# Side-chain replacements in a minibinder against a DUF4070 domain

The surface covered by the binder centred on an exposed β-strand edge and a neighbouring helix, flanked by loops and mixing hydrophobic with charged side chains. It belonged to a DUF4070 domain-containing protein from a Thermoplasmata archaeon.

Target sequence: MDGANKKHNRVEEYESTIKKIKKHGMIINASFIFGFDEDTPDIFDATIKTIEKWDIDMAEFHILTPFPGTRLYDRLKKEGRILTEEWDKYTTATVVFQPKNMSPQELFEGTRKVAKSFYTIPKIIKRTIKAFKVTKDLSIALFVLLRNLRYRERYKRQFNF

Starting binder, 78 residues: DDFLDLFAKIFSDDDDDDVVIEAKEKKKGDSTTVFLKLEKKDGSSIYLTATQKGNGPPLVNIFFADDDEVDDYLELFD

Computed backbone of the complex, before any changes:
């Protein structure tokens, strides 16, 4: 098994699942979580390339957050990788742990890069048009447009871009 | 119940891909959420939720994550 690019070796498996769901006219949000031990700094550009292949309507980009009470938190704490116990920072918007294969700054800036690339106005328009073509429903297309614009404004504030 | 059955049917039509190995349903107000864990041919899993509010269109959330630690994370995150 290729451990260095496990997520990227699965592009076609995710695409297959996405196509089955879209065949039934549903709206897809893809939630990405960055900062797992297998993630390297290359994951961010690779994700940008990958999501161009997927028929998704919107996306969320989360920074891995080891919430207290999870196996992840316990492991990272035993490994000395918890950077803060200010629980109000455990929001998926900031880096609260030491990643294994990148710096905290690389994780933050890489996530910022993916969100910025995904939520350009031209790409929002393209996804909105595609949602209308899939559903034949203007109300759903407007829903997709407004959610994309809301996510764009959220990520612009979160990442200052 | 029809909402969970819909997803079971979506993924039951393929021979050996997207096998549903965990399914849960949760209702809160007029929203119904289905949680699914799918097993792929290579033994890896895809984790998704689907939410329908009232009679509106379902919104599917697919998690692009390694499944080794994602189960614990997703249960506590939402």
């Amino acid at each position: 098994m290729d451990g260095a690019n496990k997520k990227h070796n699965r592009v076609e498996e995710y695409e297959s699942t996405i196509k089955k769901i879209k065949k039934h006219g549903m709206i897809i949000n893809a939630s990405f979580i960055f900062g797992f031990d297998e993630d390297t700094p290359d994951i961010f550009d690779a994700t940008i390339k990958t999501i161009e292949k997927w028929d998704i309507d919107m996306a969320e980009f989360h920074i891995l957050t080891p919430f207290p009470g999870t196996r992840l938190y316990d492991r990272l704490k035993k490994e000395g990788r918890i950077l803060t116990e200010e629980w109000d920072k455990y929001t998926t918007a900031t880096v609260v742990f030491q990643p294994k294969n990148m710096s905290p700054q690389e994780l933050f800036e890489g996530t910022r890069k993916v969100a910025k690339s995904f939520y350009t106005i031209p790409k929002i328009i393209k996804r909105t048009i595609k949602a209308f073509k899939v559903t034949k429903d203007l109300s759903i297309a407007l829903f997709v447009l407004l959610r994309n614009l809301r996510y764009r404004e959220r990520y612009k504030r979160q990442f200052n871009f | 119940d029809d909402f969970l059955d819909l997803f079971a049917k979506i993924f039951s039509d393929d021979d050996d891909d997207d096998v549903v190995i965990e399914a849960k349903e949760k209702k809160k107000g007029d929203s119904t959420t289905v949680f699914l864990k799918l097993e792929k041919k290579d033994g890896s899993s895809i984790y998704l939720t689907a939410t329908q509010k009232g009679n509106g269109p379902p919104l599917v959330n697919i998690f692009f994550a390694d499944d080794d630690e994602v189960d614990d994370y997703l249960e506590l995150f939402d």

All structures and binding outcomes here were computed, and none was checked by experiment.

In the starting model, the binder's fourth strand paired with target I27, N29 and S31. Its first helix lay beside target M26, its first three strands met the target helix carrying R10 to K20, and its second helix reached target I33 and H62. Each variant was made from the baseline, the best design up to that point, and compared with it. Replacements were carried forward only where stated.

## L6I

On this prediction, L6I would make binding stronger. In the binder's first helix, leucine had rested against target M26, whereas isoleucine only grazed it. The contacts did not explain the gain. I6 was carried into the new baseline.

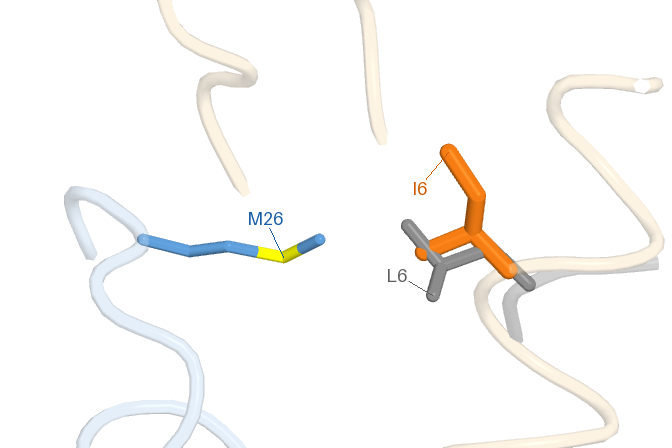
L6I beside target M26, with the old side chain in gray, the new one in orange and target residues in blue. Each close-up shows one of several predicted models, with close polar atoms joined by dashes; a bond that most other predictions lack is treated as absent in the text.

## I46W and D66Y

With I46W and D66Y on the binder, predicted affinity decreased relative to the baseline. In the third strand, W46 kept the contact with target Y14 and added T17. Loop residue D66 had only brushed target R10, while Y66 lay against target H8, F36 and E38 and hydrogen-bonded to H8 and D39. However, binder F11 lost target K20 and I21. The larger rings may have gained local contacts at the expense of the fit elsewhere.

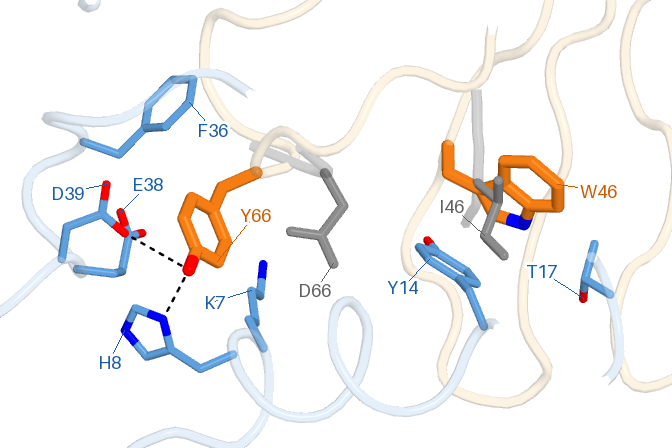
I46W and D66Y with target residues including H8, Y14, T17, F36, E38 and D39.

## K40S

The short version for K40S: much worse predicted binding. From the second strand, lysine had lain along target E13 and hydrogen-bonded to its backbone and to target T17. Serine still bonded to E13 but lost T17, probably for lack of reach. Nearby, binder D18 no longer nestled against target T17 and K20.

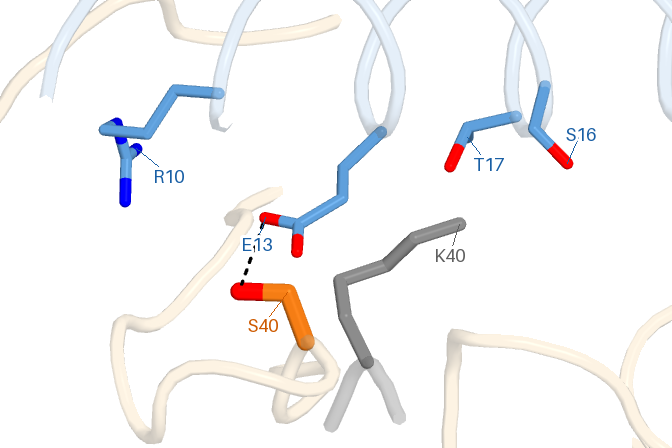
K40S with target R10, E13, S16 and T17.

## D17N and D18Y

D17N with D18Y was predicted to make binding much weaker. Loop position 17 went from faint contact to nothing steady. The larger change was in the first strand, where D18 had formed a hydrogen bond to target T17 and a salt bridge to target K20, while Y18 merely skimmed target Y14 and T17. Losing that carboxylate was a plausible cause, though neither replacement was tried alone.

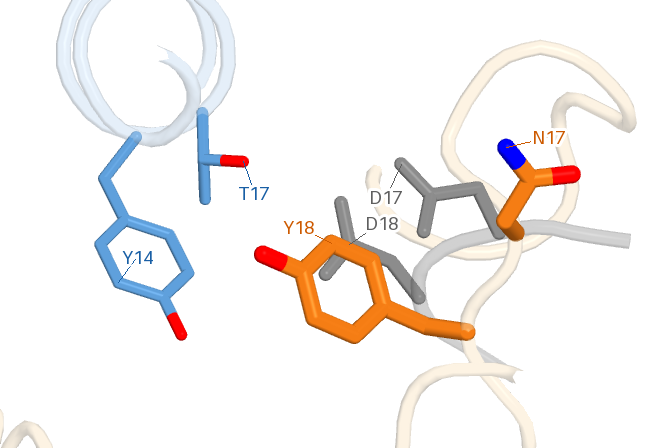
D17N and D18Y near target Y14 and T17, with the old binder overlaid on the new pose.

## L59F and D68E

For the binder carrying L59F and D68E, computed affinity fell below the baseline. In the fourth strand, F59 kept target I27 and also reached N29, M58 and F143. In the second helix, E68 lost the backbone hydrogen bond that D68 had made to target R71. Binder I62 and F63 also lost contacts with target Y14, so the ring's wider reach came with losses further along the strand.

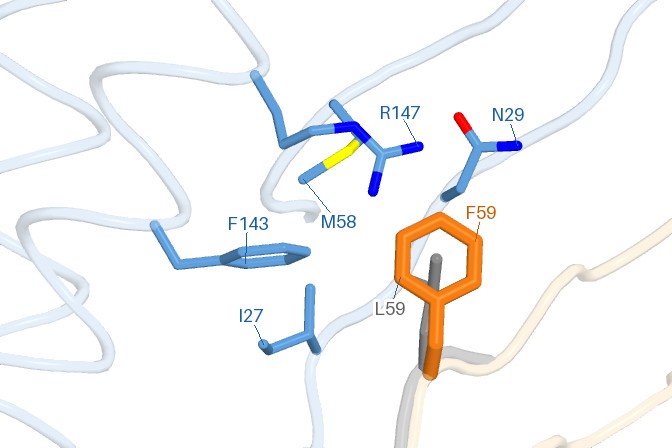
L59F with target I27, N29, M58, F143 and R147.

## L59R and D71E

In short, L59R with D71E left predicted binding about the same. R59 touched target I27 and F143 but brought its positive charge near target R147, and these effects may have cancelled. In the second helix, position 71 lost only a marginal contact with target R71. The baseline stayed as it was.

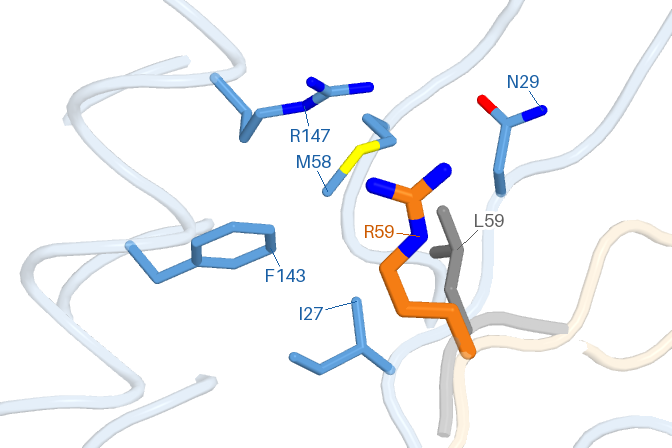
L59R with target I27, N29, M58, F143 and R147.

## K40R

According to the model, K40R would make binding much weaker. Arginine kept the lysine's contacts with target E13 and T17 and even added a salt bridge to E13. However, binder S44 and S45 lost their hydrogen bonds to target R10, and binder D18 no longer rested against target K20. The broader guanidinium group may have unsettled its neighbours, so conserving the charge was not enough.

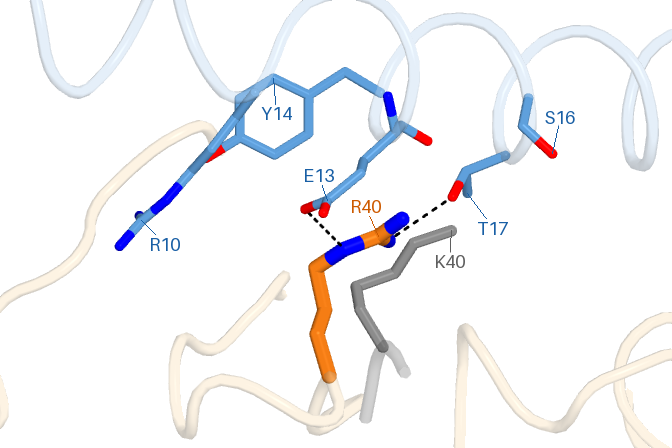
K40R with target R10, E13, Y14, S16 and T17.

## F7Y

With F7Y on the binder, predicted affinity dropped far below the baseline. The ring, in the first helix, still lay against target M26. Yet binder I10 lost target K20 and M26, and binder D18 lost its hydrogen bond to target T17. The added hydroxyl may have suited this nonpolar contact poorly and disturbed how the helix sat.

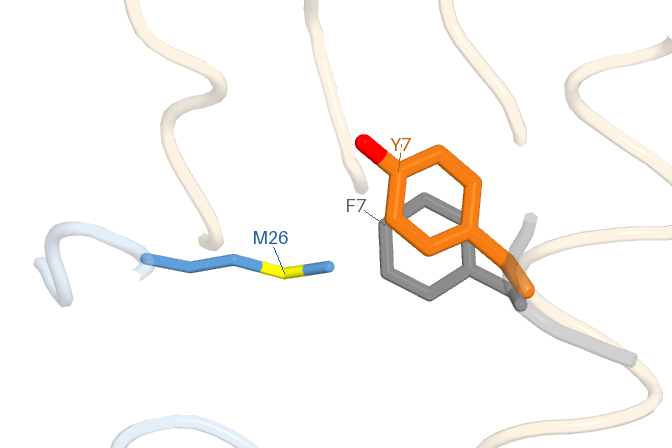
F7Y beside target M26.

## F7V

The short version for F7V: worse predicted binding. Valine had no lasting contact with the target and was presumably too short to reach target M26. Together with the tyrosine result, this suggested that position 7 needed a side chain both large and nonpolar.

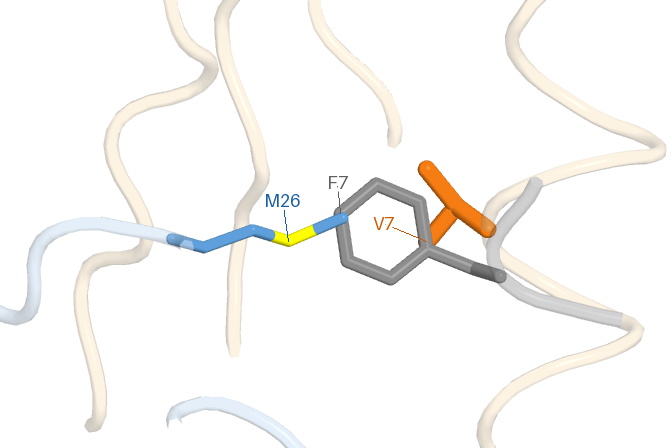
F7V beside target M26.

## L48V and F77S

On this prediction, L48V with F77S would weaken binding. Shortening L48, in the third strand, removed a faint contact with target I21. In the second helix, F77 had covered target I33 and H62, and serine held neither. Binder S44 and S45 also lost their hydrogen bonds to target R10. The missing ring was a plausible cause, but the replacements were not separated.

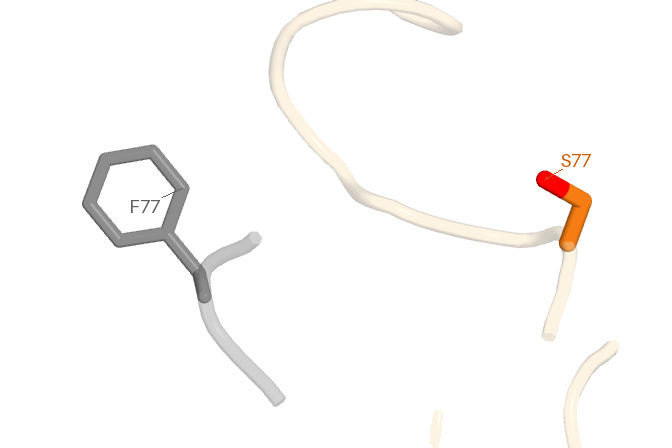
F77S with the old binder overlaid on the new pose and no target residue near enough to draw.

## K40Y and Y73F

With K40Y and Y73F on the binder, computed affinity roughly matched the baseline. Y40 kept the hydrogen bond to target T17 but left target E13, and binder D18 lost contacts with target T17 and K20. In the second helix, Y73 had lain against target I33, L64, T65 and F67 and bonded to the T65 backbone. Lacking the hydroxyl, F73 sat instead against target S31, F32, I33 and F36. A gain at one site may have hidden a loss at the other. Neither replacement was kept from this variant.

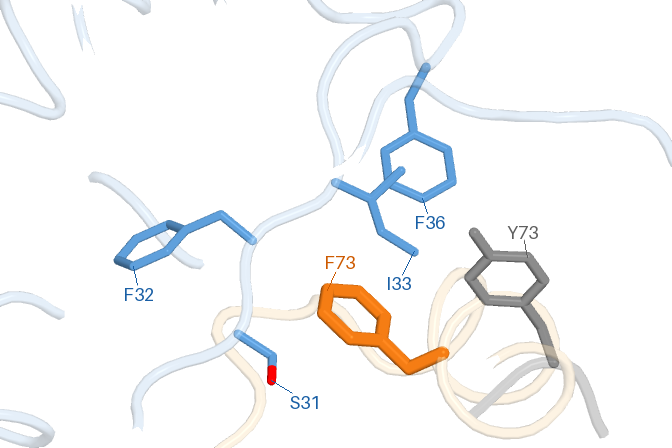
Y73F with target S31, F32, I33 and F36, the old binder overlaid on the new pose.

## E69Q and Y73F

In short, E69Q with Y73F gave better predicted binding. In the second helix, E69 had formed a salt bridge with target R75. Q69 instead hydrogen-bonded to target K7 and E38 and leaned on target F36. A neutral amide can both donate and accept hydrogen bonds, which probably suited this oppositely charged pair.

F73 again settled against target S31, F32, I33 and F36. Binder A65 and D66 gained hydrogen bonds involving target Y14 and K6, respectively, while binder D72 lost its salt bridge to target R71. The second helix appeared to have found a different seat. The gain could not be assigned to either replacement alone, and both joined I6 in the new baseline.

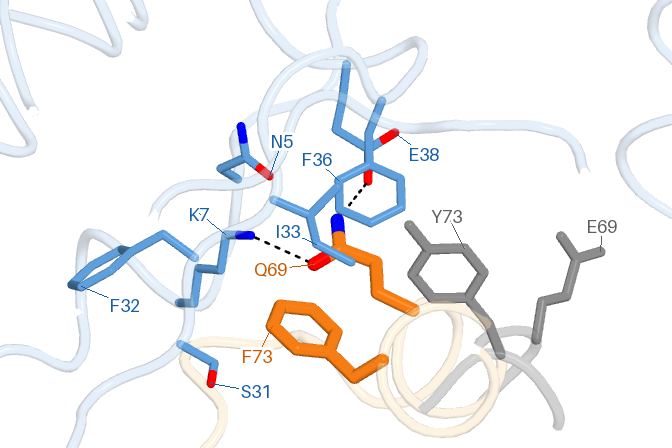
E69Q and Y73F with target residues including K7, F32, I33, F36 and E38, the old binder overlaid on the new pose.

## L76S

L76S was predicted to make binding weaker. In the new baseline, L76 of the second helix covered target I33 and H62, as F77 had earlier. Serine made no steady contact, which suggested that this patch needed a sizeable hydrophobic partner.

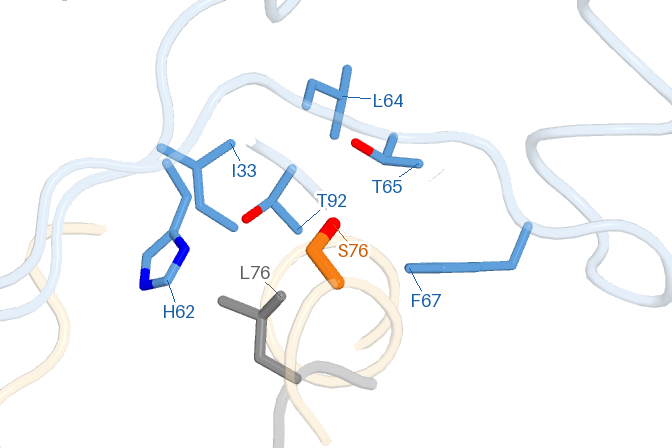
L76S with target residues including I33, H62, L64 and F67.

## F11L and L76S

For the binder with F11L and L76S, predicted affinity decreased from the baseline. In the first helix, F11 had spanned target T17, K20 and I21. Leucine leaned only on I21, with a backbone hydrogen bond to K20. S76 found target F67 and the T65 backbone but again left I33 and H62. Since L76S was already unfavourable alone, the effect of F11L remained unclear.

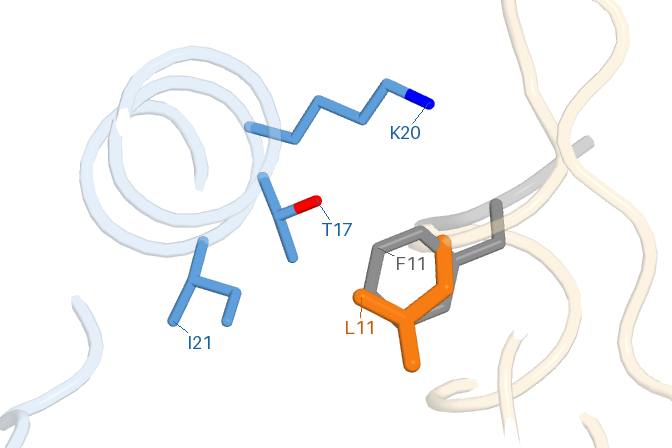
F11L with target T17, K20 and I21.

## Q69Y and L76S

The short version for Q69Y with L76S: worse predicted binding. Y69 gave up the glutamine's hydrogen bonds to target K7 and E38 and lay against target I33, F36 and L64, while S76 had no stable partner. The new aromatic contacts apparently did not make up for what was lost.

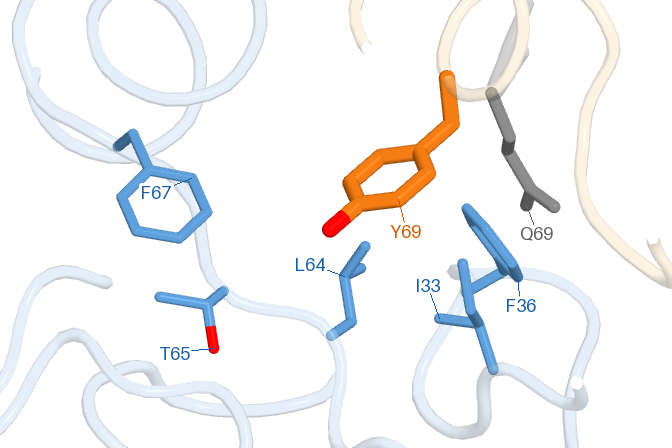
Q69Y with target I33, F36, L64, T65 and F67, the old binder overlaid on the new pose.

## K40Y and E75K

On this prediction, K40Y with E75K would make binding weaker. Y40 touched target E13 and Y14 and bonded to T17, but lacked the lysine's bond to the E13 backbone. In the second helix, position 75 lost a slight contact with target T70. The pose shifted, and binder D18 again lost its close fit against target T17 and K20. Either replacement could have caused the shift.

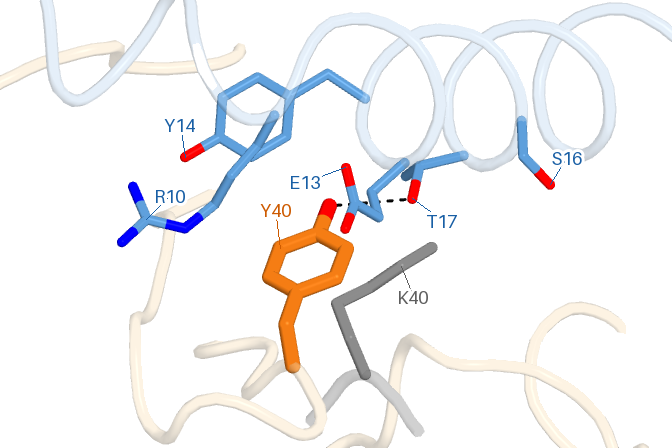
K40Y with target R10, E13, Y14, S16 and T17.

## K40Y and Q69Y

With K40Y and Q69Y on the binder, computed affinity fell far below the baseline. Y40 again lacked the bond to the target E13 backbone, and binder D18 lost contacts with target T17 and K20. Y69 traded the hydrogen bonds to target K7 and E38 for contact with target I33, F36, L64 and L72. Disturbing both polar networks at once may have accounted for the size of the drop.

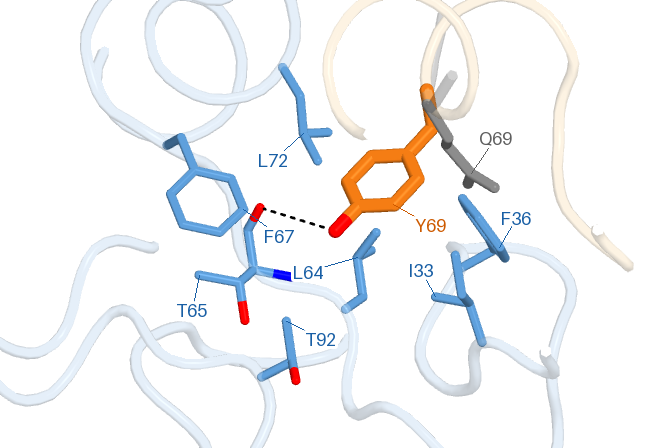
Q69Y with target residues including I33, F36, L64 and L72, the old binder overlaid on the new pose.

## I62H and A65E

In short, I62H with A65E gave much worse predicted binding, and the model could not place the binder reliably. In the fourth strand, I62 had sat against target Y14 and A30 while its backbone paired with target N29 and S31. In the following loop, the A65 backbone had bonded to target Y14. A polar ring in that sheltered position, or another negative charge near target E38, might have been disruptive, but without a dependable pose the cause stayed open.

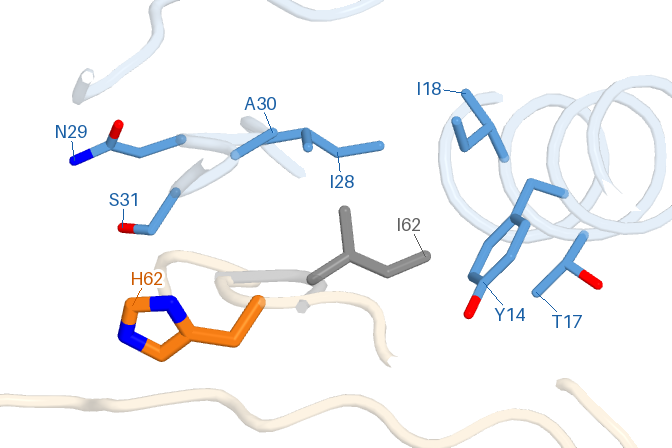
I62H with target residues including Y14, I28, N29, A30 and S31.

## Q69Y

According to the model, Q69Y alone would weaken binding. Tyrosine again lay against target I33, F36, L64 and L72 in place of the hydrogen bonds to target K7 and E38, and binder F64 lost target K7 and H8. The amide's polar contacts therefore seemed worth more than the ring's added surface. The drop was smaller than with K40Y included, suggesting that K40Y had carried its own cost there.

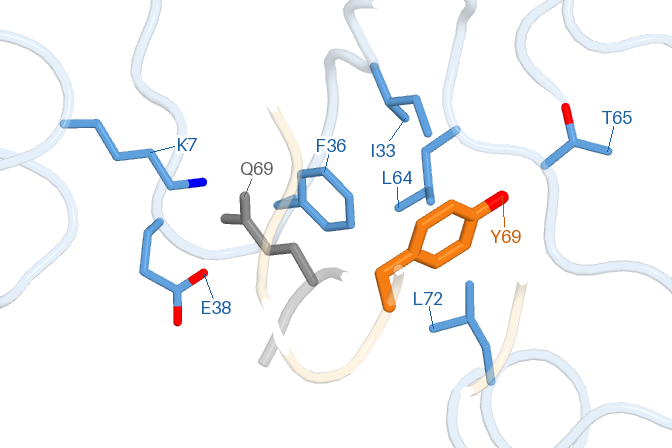
Q69Y with target residues including K7, I33, F36, E38, L64 and L72.

## The resulting design

The best design carried L6I, E69Q and Y73F. Its predicted binding was far better than that of the starting binder, and its interface was modelled with confidence.

Final binder: DDFLDIFAKIFSDDDDDDVVIEAKEKKKGDSTTVFLKLEKKDGSSIYLTATQKGNGPPLVNIFFADDDQVDDFLELFD

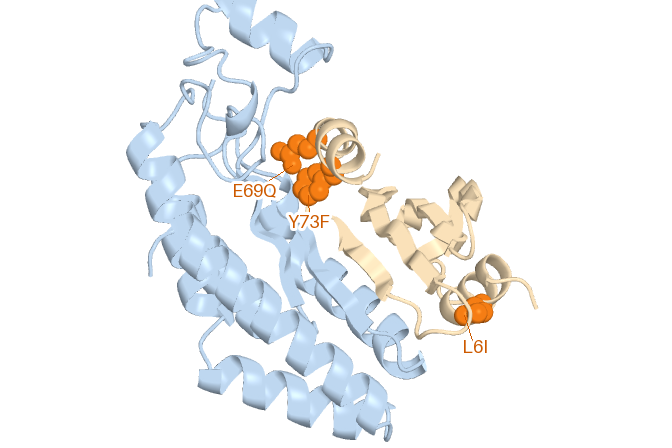
The whole final complex, with the target in pale blue, the binder in pale orange and the side chains that differ from the start as orange spheres.

## What this target wanted from a binder

The predictions favoured a binder strand paired with the target's edge from I27 to S31, with hydrophobic binder V60, I62 and F64 covering target I21, Y14 and F32. Of these three, only I62 was varied, and the pose was lost when histidine there accompanied A65E. In the first helix, they favoured isoleucine over leucine at position 6 and a large nonpolar ring at position 7, against target M26.

Along the target helix, the preferred arrangement was binder K40 reaching target E13 and T17, with acidic binder D18 meeting target T17 and K20. No replacement at position 40 improved on lysine, and each loosened D18's contacts. In the second helix, the predictions favoured a neutral amide at position 69 for target K7 and E38, combined with phenylalanine at 73 against target F32, I33 and F36, and a hydrophobic side chain at 76 over target I33 and H62.

The changes to avoid were shrinking binder F7 or L76, adding a hydroxyl to F7, putting serine or arginine at 40, and trading polar contacts for a bulky ring. Extra contacts at one position often came with losses at others and did not by themselves improve predicted binding.